The target, a non-heme iron oxygenase ferredoxin subunit from Pseudomonadota: MPDLTDGSWHDLAAADDVPDGDVVGRVADGTEVALYRIGDEVFATDALCTHGNANLCGGFVEPDGSIECPLHQGRFDIRSGKALCEPLEHDLRVHAVRLEGGRVLVRLHPG

The starting binder, a nanobody numbered sequentially along its chain: QVQLVESGGGLVQAGGSLRLSCVVSGSISASSAFGWYRQAPGKQRELVAAIKLDGRTYYVDSVKGRFTISKDNAKKTVYLQMNSLKPEDTADYFCNLKWFFFWGFSVWGQGTQVTVSS

Folding the sequences together gives this model.
Amino acid sequence: MPDLTDGSWHDLAAADDVPDGDVVGRVADGTEVALYRIGDEVFATDALCTHGNANLCGGFVEPDGSIECPLHQGRFDIRSGKALCEPLEHDLRVHAVRLEGGRVLVRLHPG
Amino acid sequence: QVQLVESGGGLVQAGGSLRLSCVVSGSISASSAFGWYRQAPGKQRELVAAIKLDGRTYYVDSVKGRFTISKDNAKKTVYLQMNSLKPEDTADYFCNLKWFFFWGFSVWGQGTQVTVSS
């Protein structure tokens, strides 16, 4: 049970609603967050590709733990947010994730 | 608004084949990605096969060489051809449509049951 009731943690999904190998979009404080499932772990980044208008939730988790932008094929490491392709100039913001009581809790990166 | 309806599931003997269909009602963008997922009792839903935005296909290792995902834009239908079926393929199969503009919208169908008897 989250004891953080100050609004810093957002309850965004049931863990079962994020399938293995998938990316699911949710909104917290006006920010769309991509939730990724890799086995028993869930990760979170900003949903929008740093290169443009594409939503990463239109993609899939790649076998190497990356996410490919569905429009521009730029790739990011899901765990770290690091841009993996030279044309990409900026990393994704990674948000903190807790799995508690079957829920996915996310704390947005401050900036 | 978009709705997805799966069909083509049923009971089949091991080694047999089924073709699942996912009919899309409403407007679809040529820039949409599609996935087939499955969920066996007591297990989490898992991706099985996908058509990425650029048309490339993806398959999990357990189905490679046996399953083929395809689409027919004129019929607004996405297919999963399942050959050489095994009892471990028994599951509810779900179609998913993803958009890449806006809000991470995706749409799920209701599912169709596939049962493979030994």

The site on the target combines nonpolar side chains (Pro19, Phe60, Pro70, Leu71) with acidic ones (Asp22, Glu32, Glu62, Glu68) and exposed backbone. The nanobody meets it with its three CDR loops and part of its framework. Every structure and outcome here is a computational prediction, and none comes from an assay. Each trial mutates the best binder so far, called the template.

What happens with histidine in place of Arg56 and methionine in place of Lys98? In CDR2, Arg56 forms a salt bridge with target Glu68. In CDR3, Lys98 pairs with the target's Asp22, hydrogen-bonds to its backbone at Val23 and Cys57, and rests on its Gly58 and Phe60.

Prediction: The variant scores far below the template, and no reliable pose emerges. Losing the salt bridges is a plausible cause, though this trial cannot separate the mutations.

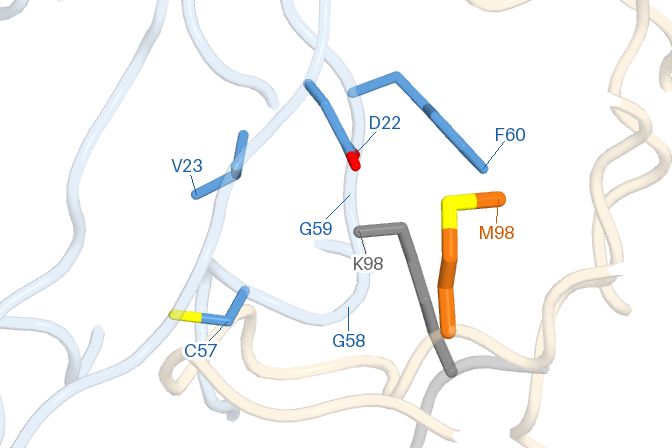
Methionine (orange) in place of Lys98 (gray), overlaid on the template's pose, with target residues including Asp22 and Phe60 in blue. In every panel, a dashed line is a polar contact in that particular model; the discussion ignores those that don't recur across predictions.

What about phenylalanine in place of Arg56, the partner of target Glu68, together with isoleucine in place of Phe100? That CDR3 residue lies against target Pro70 and Leu71 and shares a backbone hydrogen bond with target Asn55.

Prediction: The pair is predicted to weaken binding, and the binder's placement is uncertain. The missing charge, the missing ring or both could be responsible.

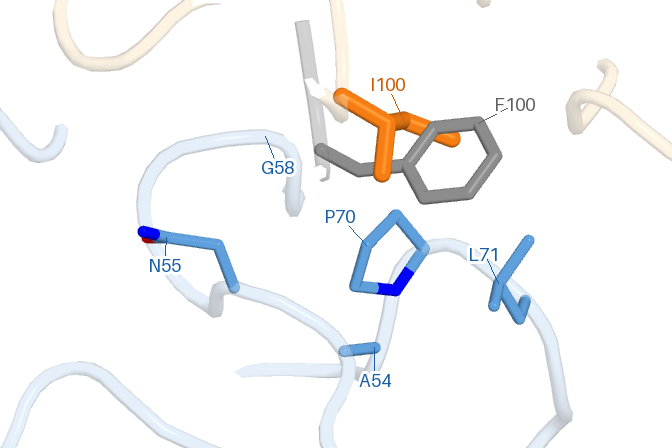
Isoleucine in place of Phe100, with target Asn55, Pro70 and Leu71.

How does tryptophan in place of Phe102 fare? This CDR3 residue hydrogen-bonds through its backbone to target Asn55.

Prediction: Predicted binding is essentially unchanged, and the template stays. Trp102 finds no lasting partner, although binder Tyr58 now touches target Glu62. The larger ring seems to add nothing.

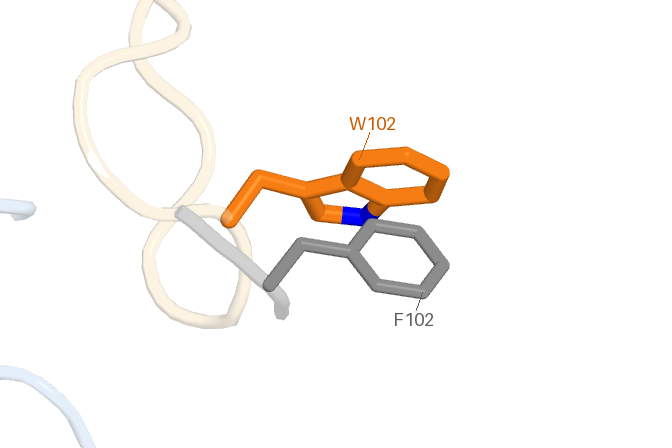
Tryptophan in place of Phe102, with the template overlaid on the new pose and no target residue near enough to draw.

What follows from serine in place of Lys52, a CDR2 residue that forms a salt bridge with target Glu62?

Prediction: This variant is predicted to bind far worse and cannot be placed with confidence. Serine is probably too short to reach the glutamate.

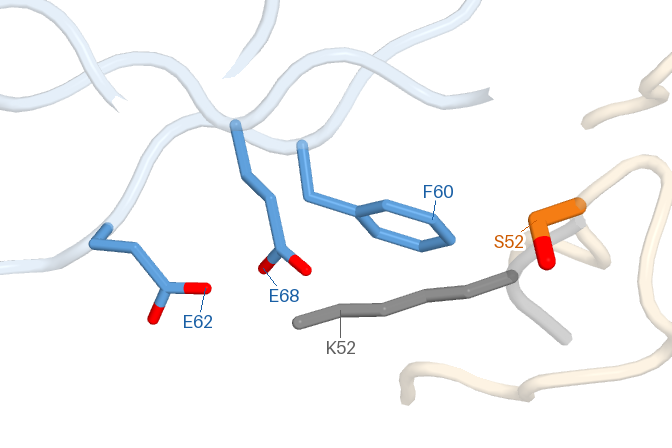
Serine in place of Lys52, with target Phe60, Glu62 and Glu68.

And phenylalanine in place of Trp103, whose CDR3 ring rests on target Val27 and Glu32?

Prediction: Predicted binding is improved, and Phe103 enters the template. It still lies against target Glu32, while binder Asp54 gains a hydrogen bond to target Gln73. The smaller ring may let the binder settle more comfortably.

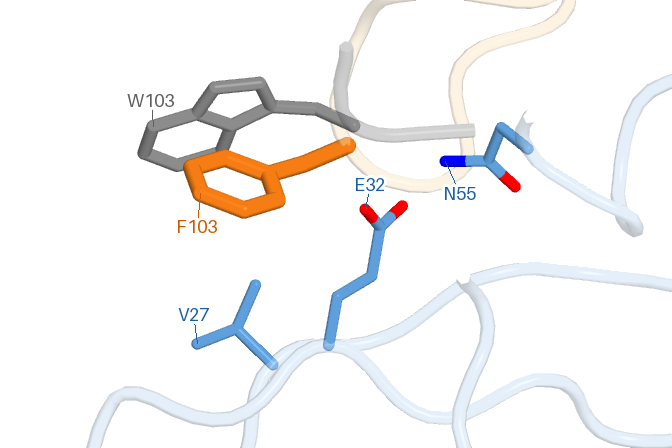
Phenylalanine in place of Trp103, with target Val27, Glu32 and Asn55.

What does isoleucine in place of Lys98 do? Here the lysine bonds to target Asp22 and the Val23 backbone while lying across target Gly58 and Phe60.

Prediction: It is predicted to weaken binding greatly, leaving no dependable pose. Isoleucine offers hydrocarbon for packing but no charged tip, which suggests that the polar bonds matter.

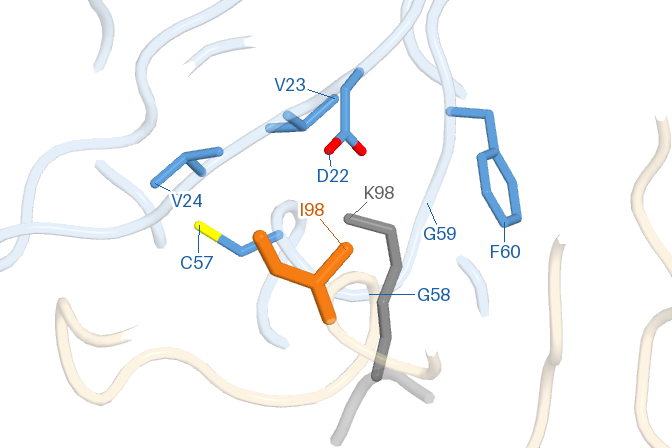
Isoleucine in place of Lys98, overlaid on the template's pose, with target Asp22, Val23 and Phe60.

What comes of histidine in place of Tyr58, a CDR2 residue that only grazes target Val61?

Prediction: The variant scores far above the template and replaces it. His58 sits against target Glu62 and Pro63. A compact polar ring probably fits beside this acidic loop more easily than the longer tyrosine.

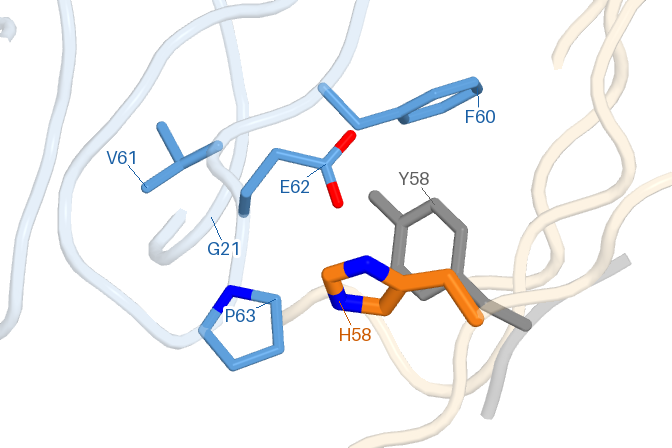
Histidine in place of Tyr58, with target Val61, Glu62 and Pro63.

How about serine in place of Phe102, whose backbone now hydrogen-bonds to that of target Asn53?

Prediction: Predicted binding is reduced. The Ser102 backbone bonds to target Asn55, and binder Lys98 gains a bond to the backbone of target Cys57, so the contacts do not explain the loss. Since tryptophan is tolerated, a bulky ring may help shape the loop.

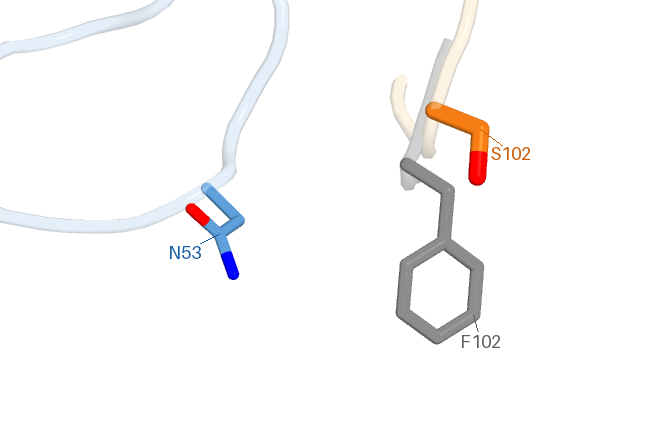
Serine in place of Phe102, with target Asn53.

What happens with arginine in place of Lys52, which now pairs with both Glu62 and Glu68 of the target?

Prediction: Arginine scores far below lysine and yields no trustworthy pose. Positive charge is apparently not enough here, and the longer side chain with its broad tip may not fit.

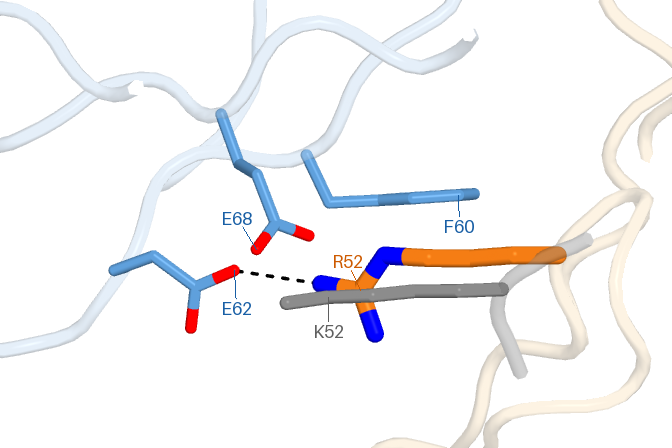
Arginine in place of Lys52, with target Phe60, Glu62 and Glu68.

What of two CDR2 mutations, arginine in place of Leu53 and asparagine in place of Asp54? The leucine brushes target Pro70, and the aspartate hydrogen-bonds to target Gln73.

Prediction: Together they are predicted to strengthen binding, and both join the template. Arg53 hydrogen-bonds to the target backbone at Pro70 and Leu71 and leans on that leucine, while Asn54 only skims target Gln73. Binder His58 adds a bond to the backbone of target Val61. Arginine suits exposed carbonyls, but this trial alone cannot assign the credit.

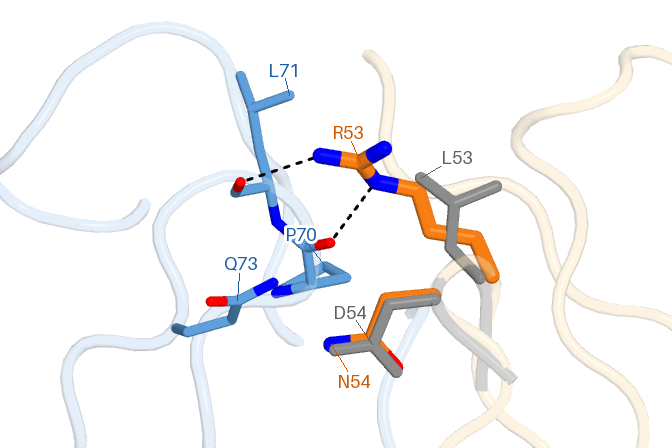
Arginine in place of Leu53 and asparagine in place of Asp54, with target Pro70, Leu71 and Gln73.

How does threonine in place of Gly35 fare? This CDR1 glycine makes only faint contact with target Phe60.

Prediction: It scores about level with the template and is not kept. Thr35 presses on target Phe60 and other contacts appear, but binder Tyr37 leaves that ring and binder Arg45 leaves target Pro19. Gains and losses seem to cancel.

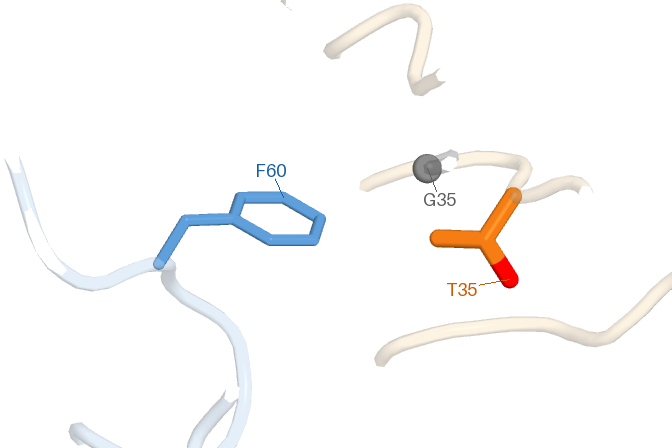
Threonine in place of Gly35, with target Phe60.

What follows from glutamine in place of Lys98, which still engages target Asp22, Val23, Gly58 and Phe60?

Prediction: Predicted binding is sharply reduced, and the pose is unresolved. Glutamine can donate hydrogen bonds but is neutral, which points to the salt bridge as a likely requirement.

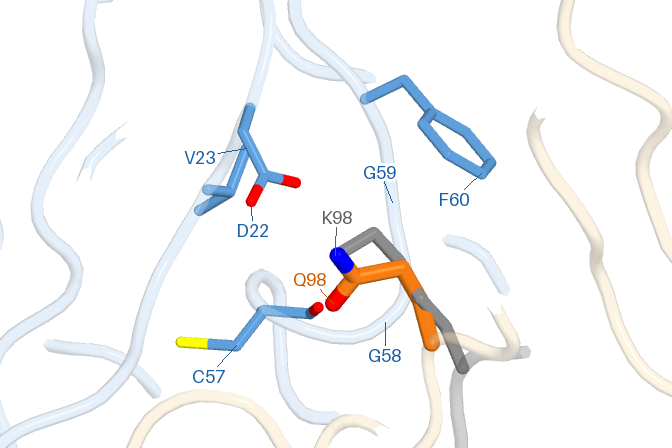
Glutamine in place of Lys98, overlaid on the template's pose, with target Asp22, Val23 and Phe60.

And tyrosine in place of Phe100? The ring lies against target Ala54, Pro70 and Leu71, and the backbone bonds to target Asn55.

Prediction: The variant is predicted to bind about as well, and the template keeps Phe100. Tyr100 rests on target Gly58 and Pro70, so either ring appears able to cover this patch.

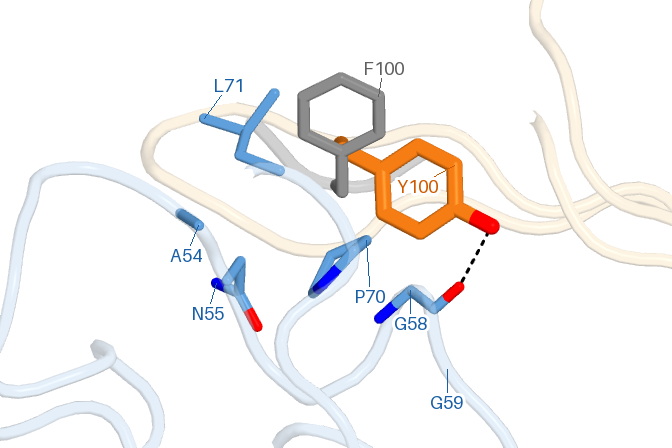
Tyrosine in place of Phe100, with target Gly58, Pro70 and Leu71.

What does aspartate in place of Asn54 do? This restores the starting residue where asparagine lightly touches target Gln73.

Prediction: Predicted binding is about unchanged, so Asn54 stays. Aspartate touches the same glutamine just as lightly, and binder His58 loses contacts with target Val61 and Glu62. Since this reversal matters so little, the earlier paired gain probably belongs to Arg53.

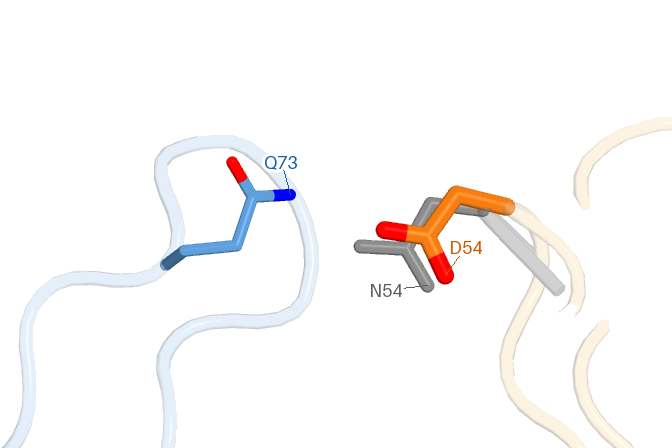
Aspartate in place of Asn54, with target Gln73.

What comes of valine in place of Lys98, with its bonds to target Asp22 and Val23 and its packing against target Gly58 and Phe60?

Prediction: The variant is predicted to bind far worse, without a convincing pose. Like methionine, isoleucine and glutamine, valine lacks the positive charge that target Asp22 seems to need.

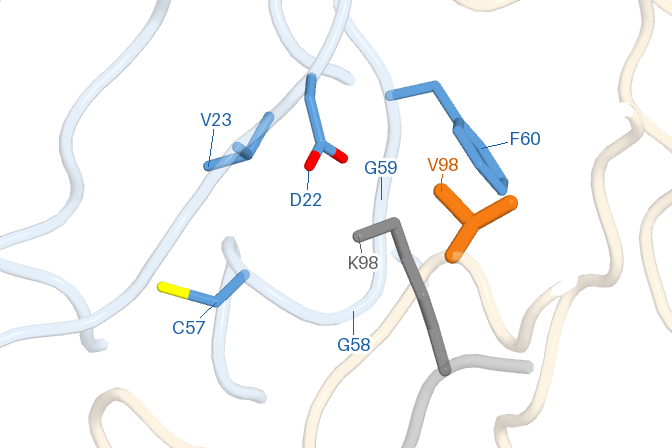
Valine in place of Lys98, overlaid on the template's pose, with target Asp22, Val23 and Phe60.

How about phenylalanine in place of Gly104, whose backbone in CDR3 hydrogen-bonds to target Glu32?

Prediction: This mutation scores below the template. The ring reaches target Asn55, Cys57 and Gly58, and binder Lys98 gains a bond to that cysteine's backbone, but binder Phe100 loses its backbone bond to target Asn55. The added bulk may push the loop out of position.

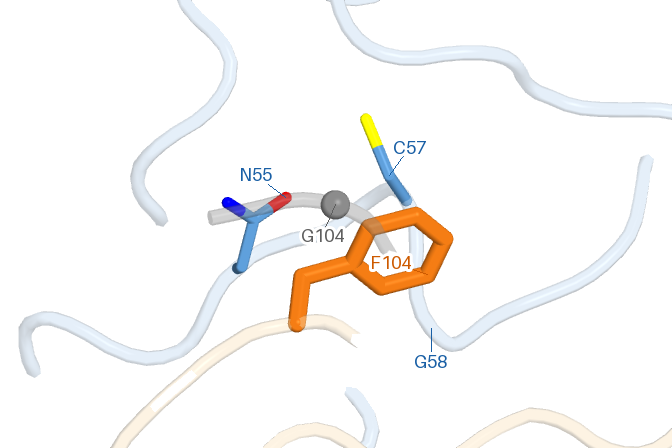
Phenylalanine in place of Gly104, with the template overlaid on the new pose beside target Asn55, Cys57 and Gly58.

What happens with histidine in place of Lys52, the salt-bridge partner of target Glu62 and Glu68?

Prediction: The variant is predicted to bind better and becomes the template. His52 hydrogen-bonds to target Glu62, and binder Arg56 gains a salt bridge to the same glutamate. Set beside serine and arginine, this suggests that reaching the glutamate without crowding matters more than charge at position 52.

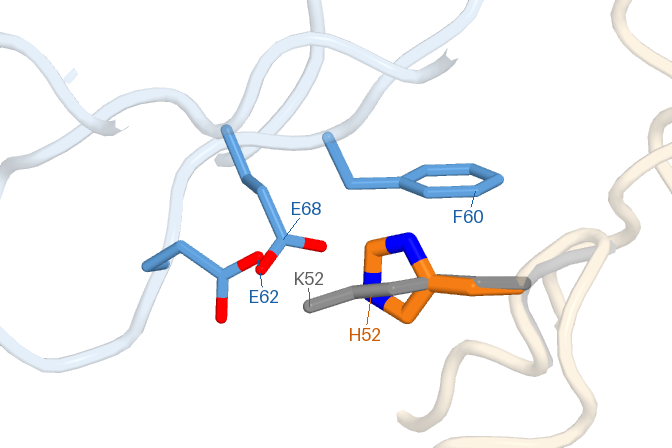
Histidine in place of Lys52, with target Phe60, Glu62 and Glu68.

The best design carries His52, Arg53, Asn54, His58 and Phe103, and is predicted to bind far better than the start, with a confidently modelled interface: QVQLVESGGGLVQAGGSLRLSCVVSGSISASSAFGWYRQAPGKQRELVAAIHRNGRTHYVDSVKGRFTISKDNAKKTVYLQMNSLKPEDTADYFCNLKWFFFFGFSVWGQGTQVTVSS

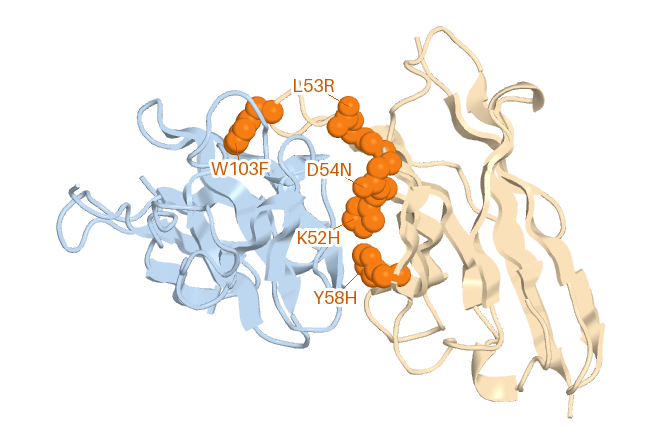
The final complex, with the target pale blue, the binder pale orange and the side chains that differ from the start as orange spheres.

What, then, does this target want from a binder? The predictions favor lysine at binder position 98, with its charge on target Asp22 and its stem across target Gly58 and Phe60. The binder's Ala33, Tyr37, Leu47 and Ala50 also surround that phenylalanine, while its Tyr37, Arg45 and Trp108 cover target Pro19.

In CDR2, they favor histidines at 52 and 58 beside target Glu62, and arginine at 53 reaching the backbone of target Pro70. Binder Arg56 pairs with target Glu62 and Glu68, though it is never mutated alone. In CDR3, they favor phenylalanine over tryptophan at 103 and accept either aromatic residue tried at 100 and 102.

They argue against neutral residues at binder position 98, serine or arginine at 52, serine at 102 and a bulky ring at 104.